# Nanobody substitutions against an SRPBCC domain-containing protein

The target is an SRPBCC domain-containing protein.

Target sequence: MAEIALQVDVAAPRERLLAALDTREGLASWWTTELDRDGEDLLFTVPDAPQPLRLRRERADLERVAWRSVGVFPPAWQGTTVTWDFFDHPDGARQSLLLLRHLGWAVDAGPAVPVAAGRWAELVVRLKDYAQSGRPQPLFVPEPHPHPGVHAEAD

Starting nanobody, numbered sequentially along the chain: QVQLQESGGGLVQAGDSLRLSCAASGRTDSIASMGWFRQAPGKEREFVAGIYWLINYTHYADFVKGRFTISRDNVKNTVYLQMNSLKPEDTAVYYCAASLNGGRINEADSKSYWGQGTQVTVSS

Computed backbone of the complex, before any changes:
């Protein structure tokens, strides 16, 4: 069974990681500026996709954020689970250890797994930088919703 | 609930080695970390070594100075403490502890479960 697992140190407390992962403002600051909610579902608009990536929130607290991929896109993601686990770093109260795992891949997922792993590597770096600095640098900036005149990336 | 059982303590000479084991049973799927603390007579319980369950991260107290190594066997839900170059100052009751959260691995207050302890005595 394939698994994706990425571990990083983050110079920010776990509260900053939770906010970055479980608020619209947080997610839009490191992943994509075009994010919508439908109840417990997060809909991420990414470039060149036929429809948003749809992740259902299953847990969000200072120990874990968990999402289930419930949309039809990407097909290989359907039914998979994404978890973010947080641990206080022993060396400092304002430092955390973060573990991303993407689990539940079908045996025939094939090249979808390494493609996702590469994308997660890009995303995790942006999440880390945002949690540490507070500066948004989202990986994706799809064409803005037609609100006139205002830079939509920060909205 | 989680139960922790230490073993492997004993009386040894300075310079000797000893391996402690801690087997976890019960609802072990919720364990976030395990570790070792020790308490000498008249002293407060102090952190020795710890390991997170989900990530590859171990942490040691400064006094260990490379003499002790913590490791785990996920199949057996067991954590080991290999103690080398033992000194009389290492004489203490060694306690295994487990946490159900990601709190700091080296803090006793973050631990949800404790074993009964195993005595290590190092004679000069």
């Amino acid at each position: 069974m394939a698994e994706i697992a990425l571990q990083v140190d983050v110079a920010a407390p776990r509260e900053r990681l939770l906010a970055a992962l479980d608020t619209r403002e947080g997610l839009a600051s490191w992943w994509t500026t075009e994010l919508d909610r439908d109840g417990e579902d997060l809909l991420f608009t990414v470039p060149d996709a036929p429809q948003p990536l749809r992740l259902r929130r299953e847990r969000a607290d200072l120990e874990r954020v968990a999402w289930r991929s419930v949309g039809v896109f990407p097909p290989a993601w359907q039914g998979t689970t994404v978890t973010w686990d947080f641990f206080d770093h022993p060396d400092g109260a304002r430092q955390s250890l973060l573990l991303l795992r993407h689990l539940g891949w079908a045996v025939d997922a094939g090249p979808a797994v390494p493609v996702a792993a590469g994308r997660w590597a890009e995303l995790v770096v942006r999440l880390k930088d945002y949690a540490q600095s507070g500066r948004p640098q989202p990986l994706f900036v799809p064409e803005p919703h037609p609100h006139p005149g205002v830079h939509a990336e920060a909205d | 609930q989680v139960q922790l059982q230490e073993s492997g303590g004993g009386l040894v000479q300075a310079g000797d080695s000893l391996r402690l084991s801690c087997a976890a049973s019960g609802r072990t799927d919720s364990i976030a970390s395990m570790g070792w603390f020790r308490q000498a007579p008249g002293k407060e319980r102090e952190f020795v070594a710890g390991i997170y369950w989900l990530i590859n991260y171990t942490h040691y107290a400064d006094f260990v100075k490379g003499r002790f190594t913590i490791s785990r066997d996920n199949v057996k839900n067991t954590v080991y403490l290999q103690m080398n170059s033992l000194k009389p100052e290492d004489t203490a009751v060694y306690y295994c502890a487990a946490s159900l959260n990601g709190g700091r691995i080296n803090e006793a207050d973050s631990k949800s479960y404790w074993g009964q302890g195993t005595q290590v005595t190092v004679s000069s």

All structures and binding effects here are computed, and only experiments could confirm them.

## 1. CDR2

Tyr52Gln + Asn56Ser + Tyr57Arg is, by the model, far less likely to bind than the starting design, which remains the template (the best design so far). In the template, Tyr52 lies against target Phe87 and Leu97 and hydrogen-bonds to the target's Asp88 backbone. Tyr57 covers target Pro90 and Leu97, while Asn56 only grazes target Gln7. The mutant has no reliable pose, but stripping both rings from a nonpolar surface is a plausible cause.

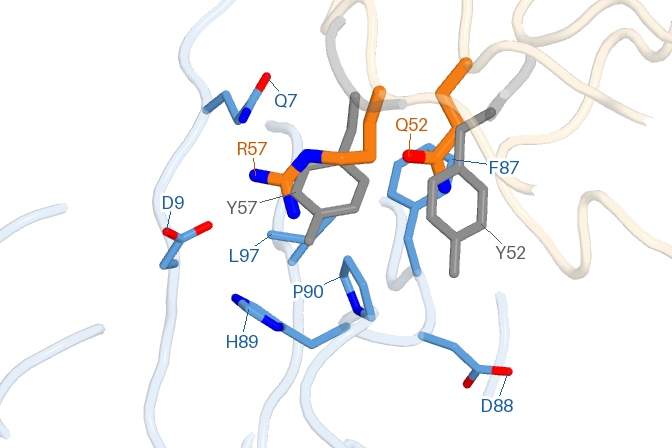
Tyr52Gln and Tyr57Arg near target Phe87, Pro90 and Leu97, with old side chains gray, new ones orange and target residues blue. These views use one predicted model apiece and draw its polar contacts as dashes; the text goes by what most predictions agree on, which may be fewer bonds.

## 2. CDR2

With Tyr52Leu + Ile55Tyr + His59Phe, predicted binding becomes much less likely. Ile55 originally nestles among target Gln7, Phe87, Leu97 and Leu99, and His59 rests on target Pro90. The model cannot place the mutant with confidence. Tyrosine may crowd position 55, and leucine cannot make Tyr52's hydrogen bond.

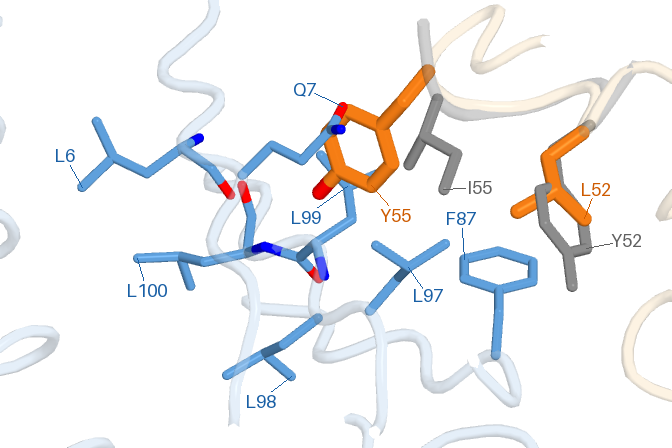
Tyr52Leu and Ile55Tyr overlaid on the template's pose, near target Gln7, Phe87 and Leu97.

## 3. CDR2 and CDR3

The model rates Leu54Val + Ile55Tyr + Arg104Ser less likely to bind. In the template, Leu54 reaches target Asp85, Phe87, Leu99 and Arg101, while Arg104 leans on target Asp88 and hydrogen-bonds to the target's Pro90 backbone. Shorter side chains could forfeit these contacts, though the uncertain pose leaves this untested.

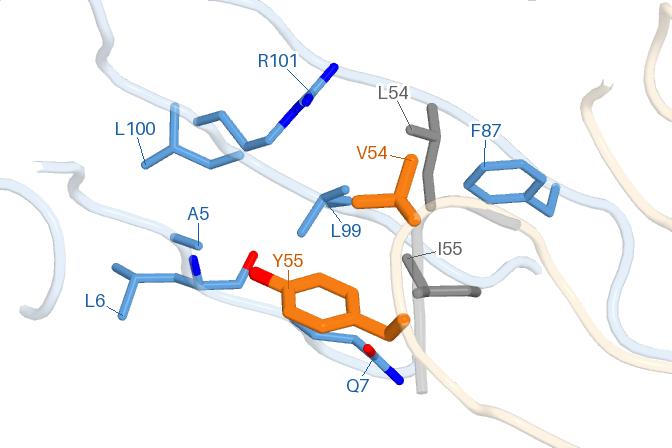
Leu54Val and Ile55Tyr overlaid on the template's pose, near target Phe87, Leu99 and Arg101.

## 4. CDR3

Asn101Thr + Gly102Arg + Gly103Asn is more likely to bind, by the model, and becomes the template. Gly102 offered only backbone hydrogen bonds, to target Glu63 and Asp88. Arg102 keeps the Asp88 bond and adds a salt bridge to target Asp85, packing against target Glu63, Asp85 and Phe87, and hydrogen bonds to the target backbone at Glu63 and Phe86. Its positive charge appears to suit this acidic patch despite nearby target Arg64.

Asn103 hydrogen-bonds to target Arg14, which glycine scarcely reached, while Thr101 loosens the contact with target Glu63. Arginine is the likeliest contributor, although it is not tested alone.

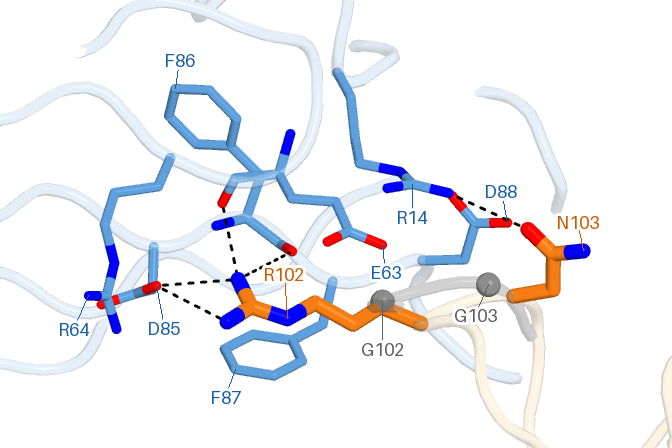
Gly102Arg and Gly103Asn near target Arg14, Glu63, Asp85 and Phe87.

## 5. CDR2 and CDR3

Leu54Asp + Tyr57Asn + Asn103Asp lowers the modelled likelihood of binding. Asp54 replaces leucine's packing with a negative charge beside target Asp85, and Asn57 gives up target Pro90 and Leu97. Asp103 forms a salt bridge with target Arg14 but also approaches target Asp88. Repulsion and lost packing probably outweigh the new bridge.

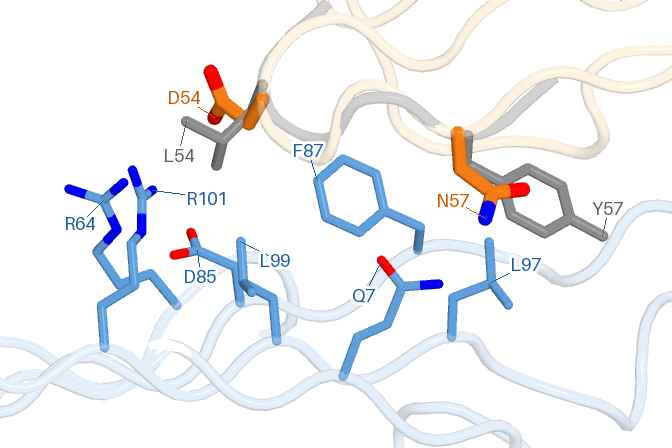
Leu54Asp and Tyr57Asn near target Asp85, Phe87 and Leu97.

## 6. CDR2 and CDR3

For Ile55Val + His59Tyr + Asn103Phe, the model finds binding far less likely. No dependable pose emerges, so explanations are tentative. Valine offers less surface to target Phe87, Leu97 and Leu99, tyrosine adds bulk beside target Pro90, and phenylalanine cannot hydrogen-bond to target Arg14.

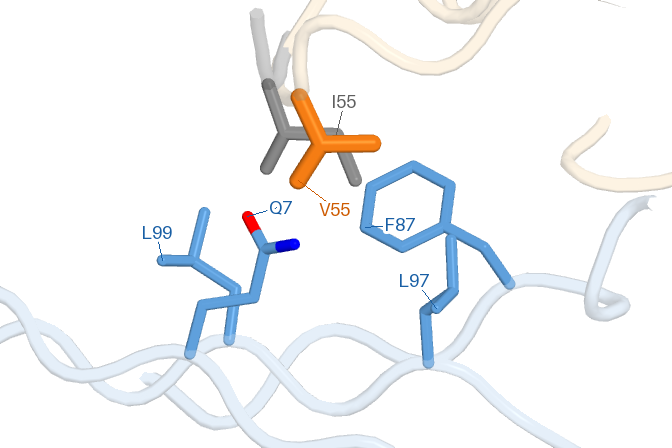
Ile55Val near target Phe87, Leu97 and Leu99.

## 7. CDR1 and CDR3

Ala32Gln + Leu100Thr + Ser110Asn is predicted to be more likely to bind, and all three substitutions enter the template. None of the original residues touches the target consistently. Gln32 and Thr100 merely brush target Glu63, and Asn110 stays clear, so the contacts do not explain the gain.

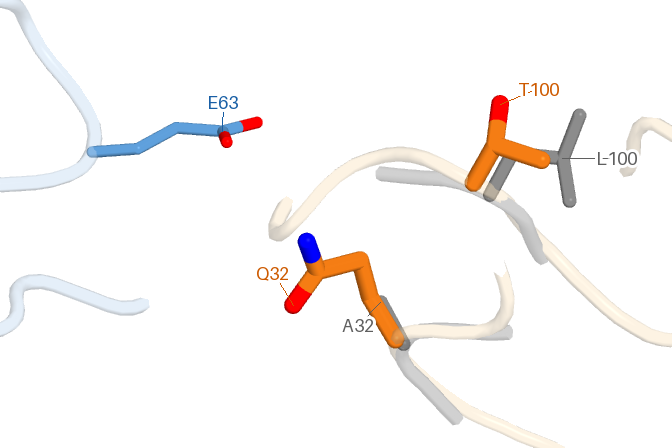
Ala32Gln and Leu100Thr near target Glu63.

## 8. CDR2 and CDR3

Tyr52Phe + Leu54Met + Arg104Tyr leaves the nanobody much less likely to bind in the model. Met54 retains leucine's partners. Phe52 still covers target Phe87 and Leu97 and adds target Pro90, but lacks the hydroxyl that bonded to the target's Asp88 backbone. Tyr104 only rests on target Pro90, losing arginine's hydrogen bonds and its packing against target Asp88 and Gly92. Binder Asn106 also loses a bond to the target's Pro90 backbone. Packing apparently cannot replace these polar contacts.

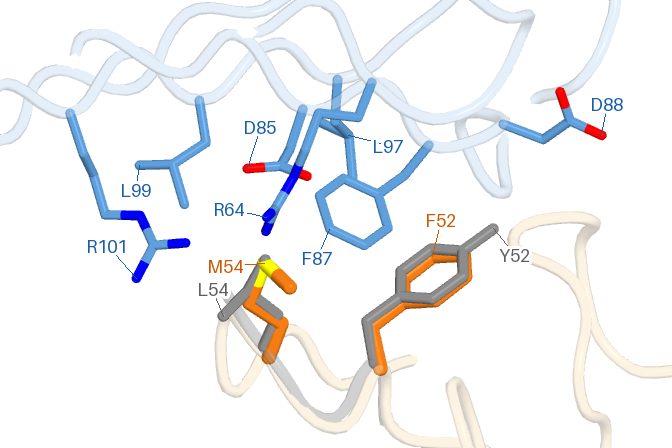
Tyr52Phe and Leu54Met near target Asp85, Phe87 and Asp88.

## 9. CDR2 and CDR3

The model judges Tyr57Phe + Asn103Gly + Ser112Ala about as likely to bind as the template, which is kept. Phe57 preserves the packing on target Pro90 and Leu97, Gly103 drops the bond to target Arg14, and position 112 remains out of contact. Both the Tyr57 hydroxyl and the Asn103 bond seem dispensable here.

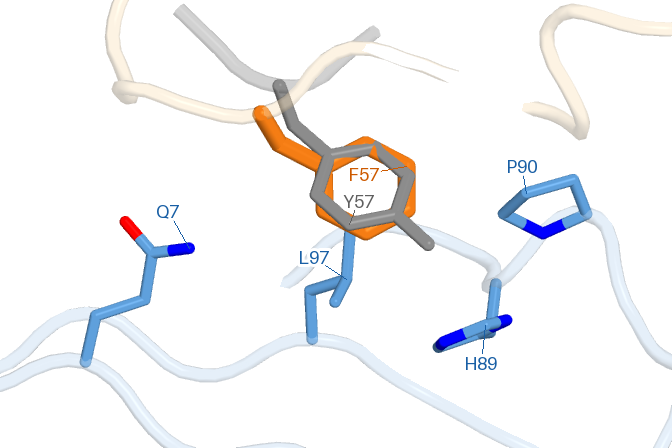
Tyr57Phe near target Pro90 and Leu97.

## 10. CDR2 and CDR3

Tyr52Arg + Ile55Val + Thr101Asn makes modelled binding far less likely. Arg52 retains the bond to the target's Asp88 backbone, but both it and Val55 lose target Leu97. Asn101 makes no lasting contact. Nearby, binder Arg102 loses its backbone pairing with target Asp88, and binder Asn103 switches from target Arg14 to Asp88. A hydrogen bond from position 52 seems insufficient without the surrounding fit.

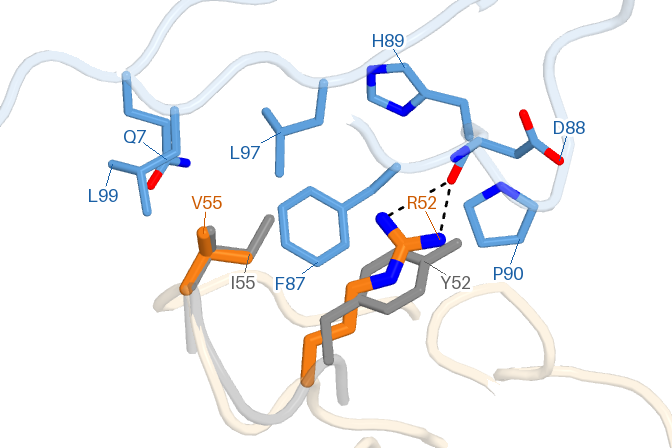
Tyr52Arg and Ile55Val near target Phe87, Asp88 and Leu97.

## 11. CDR2 and CDR3

Binding is computed to be less likely with Ile55Thr + Arg104Pro + Ile105Leu. The smaller, polar Thr55 touches target Gln7 but loses target Leu97. Pro104 rests on target Pro90 yet, lacking both a backbone NH and arginine's long side chain, makes neither former hydrogen bond. Leu105 and binder Asn106 come away from target Pro90, suggesting that CDR3 loosens its hold on this loop.

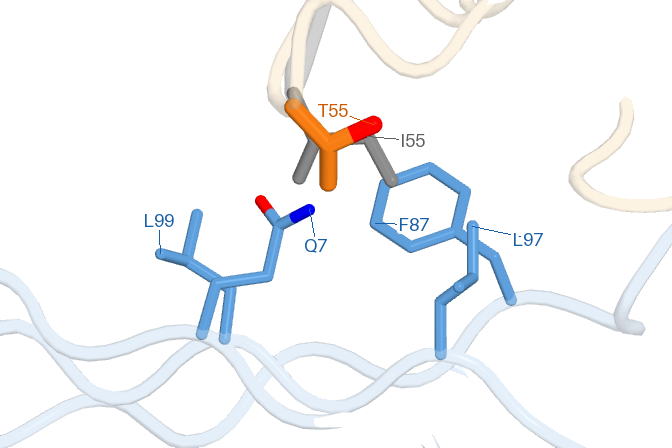
Ile55Thr near target Gln7, Phe87, Leu97 and Leu99.

## 12. CDR1, CDR2 and CDR3

Gln32Arg + Leu54Gly + Thr101Pro is far less likely to bind, according to the model. Gln32 and Thr101 only skim target Glu63 in the template, and the mutant's pose is unresolved. Glycine removes the side chain that met target Asp85, Phe87 and Leu99, and proline may distort the backbone beside binder Arg102.

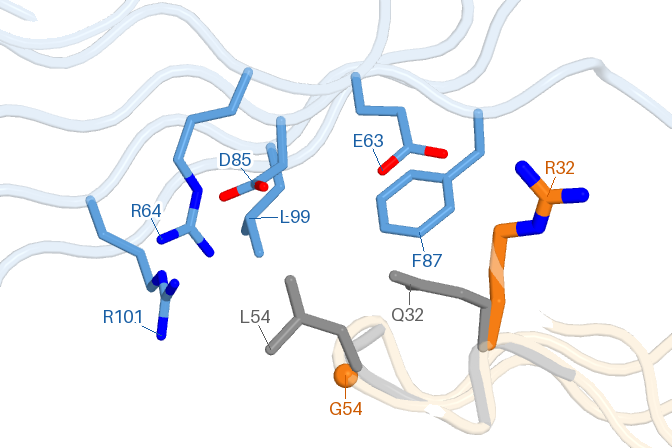
Gln32Arg and Leu54Gly overlaid on the template's pose, near target Glu63, Asp85 and Phe87.

## 13. CDR2 and CDR3

With Tyr52Leu + Leu54Gly + Arg102His, the predicted chance of binding falls sharply. Leu52 holds only target Phe87, Gly54 disengages, and binder Ile55 loses target Leu97. His102 preserves much of arginine's packing and hydrogen bonding, but not the salt bridge to target Asp85. Losses in both loops probably contribute.

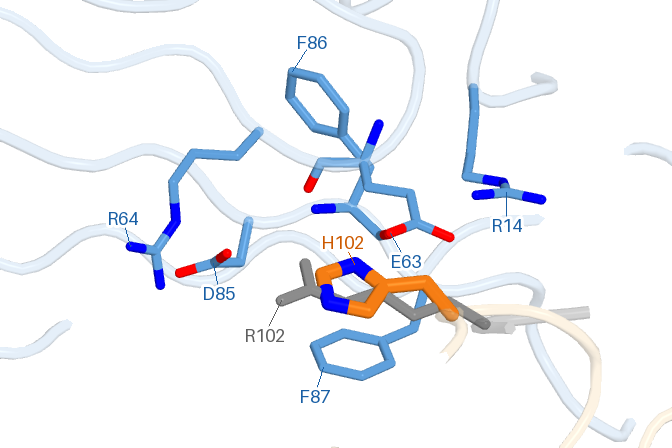
Arg102His near target Glu63, Asp85, Phe86 and Phe87.

## 14. CDR1, CDR2 and CDR3

Gln32Glu + Tyr57Lys + Thr100Val leaves the modelled likelihood of binding essentially unchanged, and the template stands. Glu32 brings a like charge near target Glu63, which Val100 no longer touches. Lys57 keeps target Leu97 but releases target Pro90. Possibly compensating, binder Tyr52 picks up that proline and binder Arg104 bonds to the target's His89 backbone. Position 57 thus need not be aromatic.

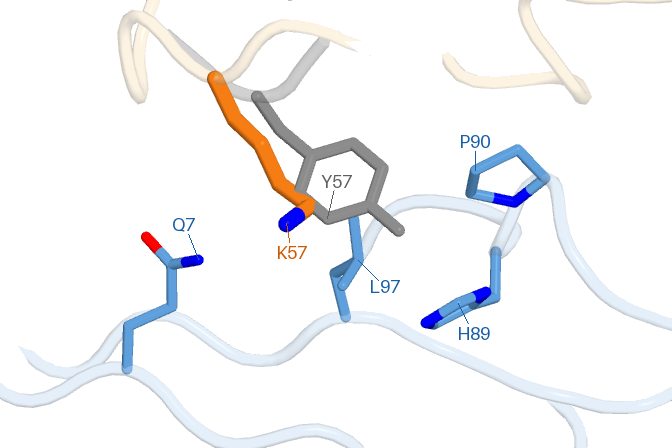
Tyr57Lys near target Pro90 and Leu97.

## 15. CDR2 and CDR3

The model makes Tyr52Phe + Thr101Pro + Asn106Thr much less likely to bind. Without a trustworthy pose, only the template offers clues. Phenylalanine removes the hydroxyl directed at target Asp88, proline constrains CDR3, and threonine may not reproduce Asn106's packing and hydrogen bond at target Pro90.

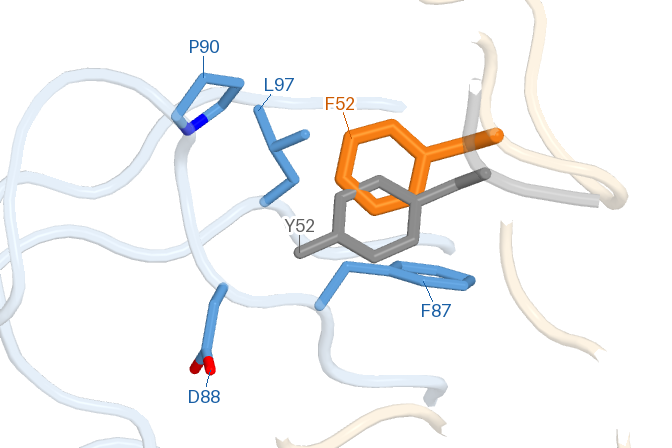
Tyr52Phe near target Phe87, Asp88 and Leu97.

## 16. CDR2 and CDR3

Trp53Leu + Ile105Met + Ser112Ala raises the modelled likelihood of binding and becomes the template. Positions 53 and 112 have no stable target contact before or after. Met105 lies against target Pro90 as isoleucine did, while binder Leu54 loses target Leu99. The flexible methionine may fit better, but the contacts do not account for the improvement.

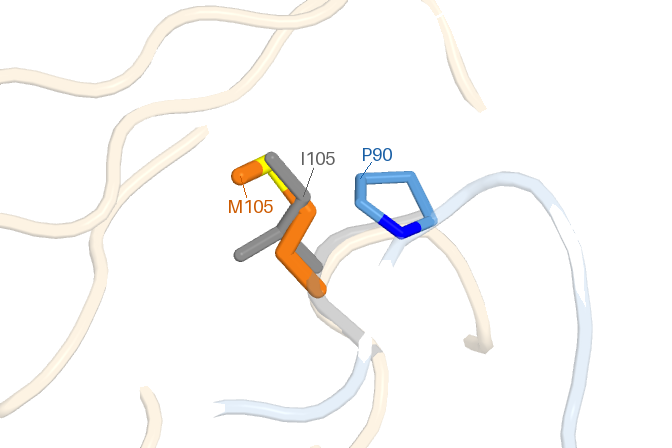
Ile105Met near target Pro90.

## 17. CDR2 and CDR3

Leu54Phe + Tyr57Ala + Asn106Ser is far less likely to bind, by the model. Phe54 extends leucine's contacts to target Leu99 and Arg101. Ala57, however, only grazes target Leu97, abandoning tyrosine's packing and the hydrogen bond it makes to target His89 in this template. Ser106 loses asparagine's hold on target Pro90. Shortening both side chains around that proline probably costs more than phenylalanine could add.

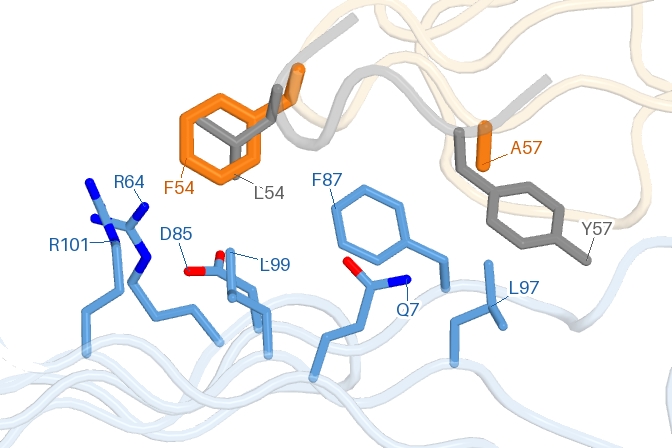
Leu54Phe and Tyr57Ala near target Asp85, Phe87, Leu97 and Leu99.

## What the predictions favor

The best design is mutant 16, which also carries the substitutions of mutants 4 and 7. By the model, it is far more likely to bind than the start, with a confidently predicted interface.

Final sequence: QVQLQESGGGLVQAGDSLRLSCAASGRTDSIQSMGWFRQAPGKEREFVAGIYLLINYTHYADFVKGRFTISRDNVKNTVYLQMNSLKPEDTAVYYCAASTTRNRMNEADNKAYWGQGTQVTVSS

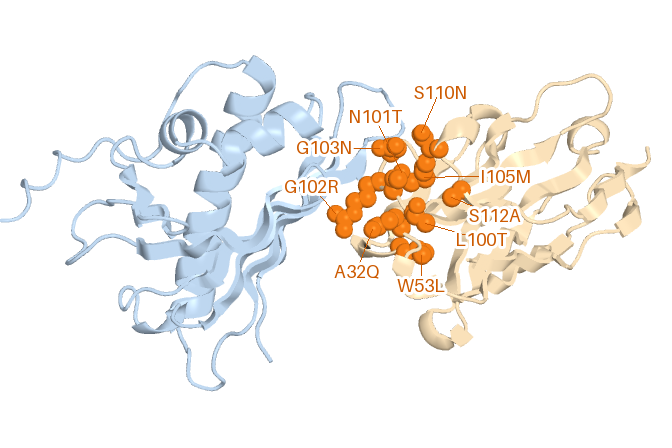
The final complex, with the target pale blue, the binder pale orange and side chains that differ from the start as orange spheres.

Over target Phe87 and Leu97, the predictions favor Tyr52, which combines a ring with a hydrogen bond to the target's Asp88 backbone, alongside the medium-sized nonpolar Leu54 and Ile55. Every mutant altering one of these three fares worse, though always with other substitutions present.

In CDR3, they favor the long, positive Arg102 beside target Asp85 and Glu63. Around target Pro90, they favor hydrogen-bond donors in Arg104 and Asn106, a nonpolar residue such as Met105, and retention of His59. Position 57 appears to need length, tolerating phenylalanine or lysine in place of tyrosine, while position 103 accepts asparagine or glycine.

The predictions argue against negative charge beside target Asp85, resizing the side chains at binder positions 54 and 55, proline at 101 or 104, and short side chains at 57 or 106.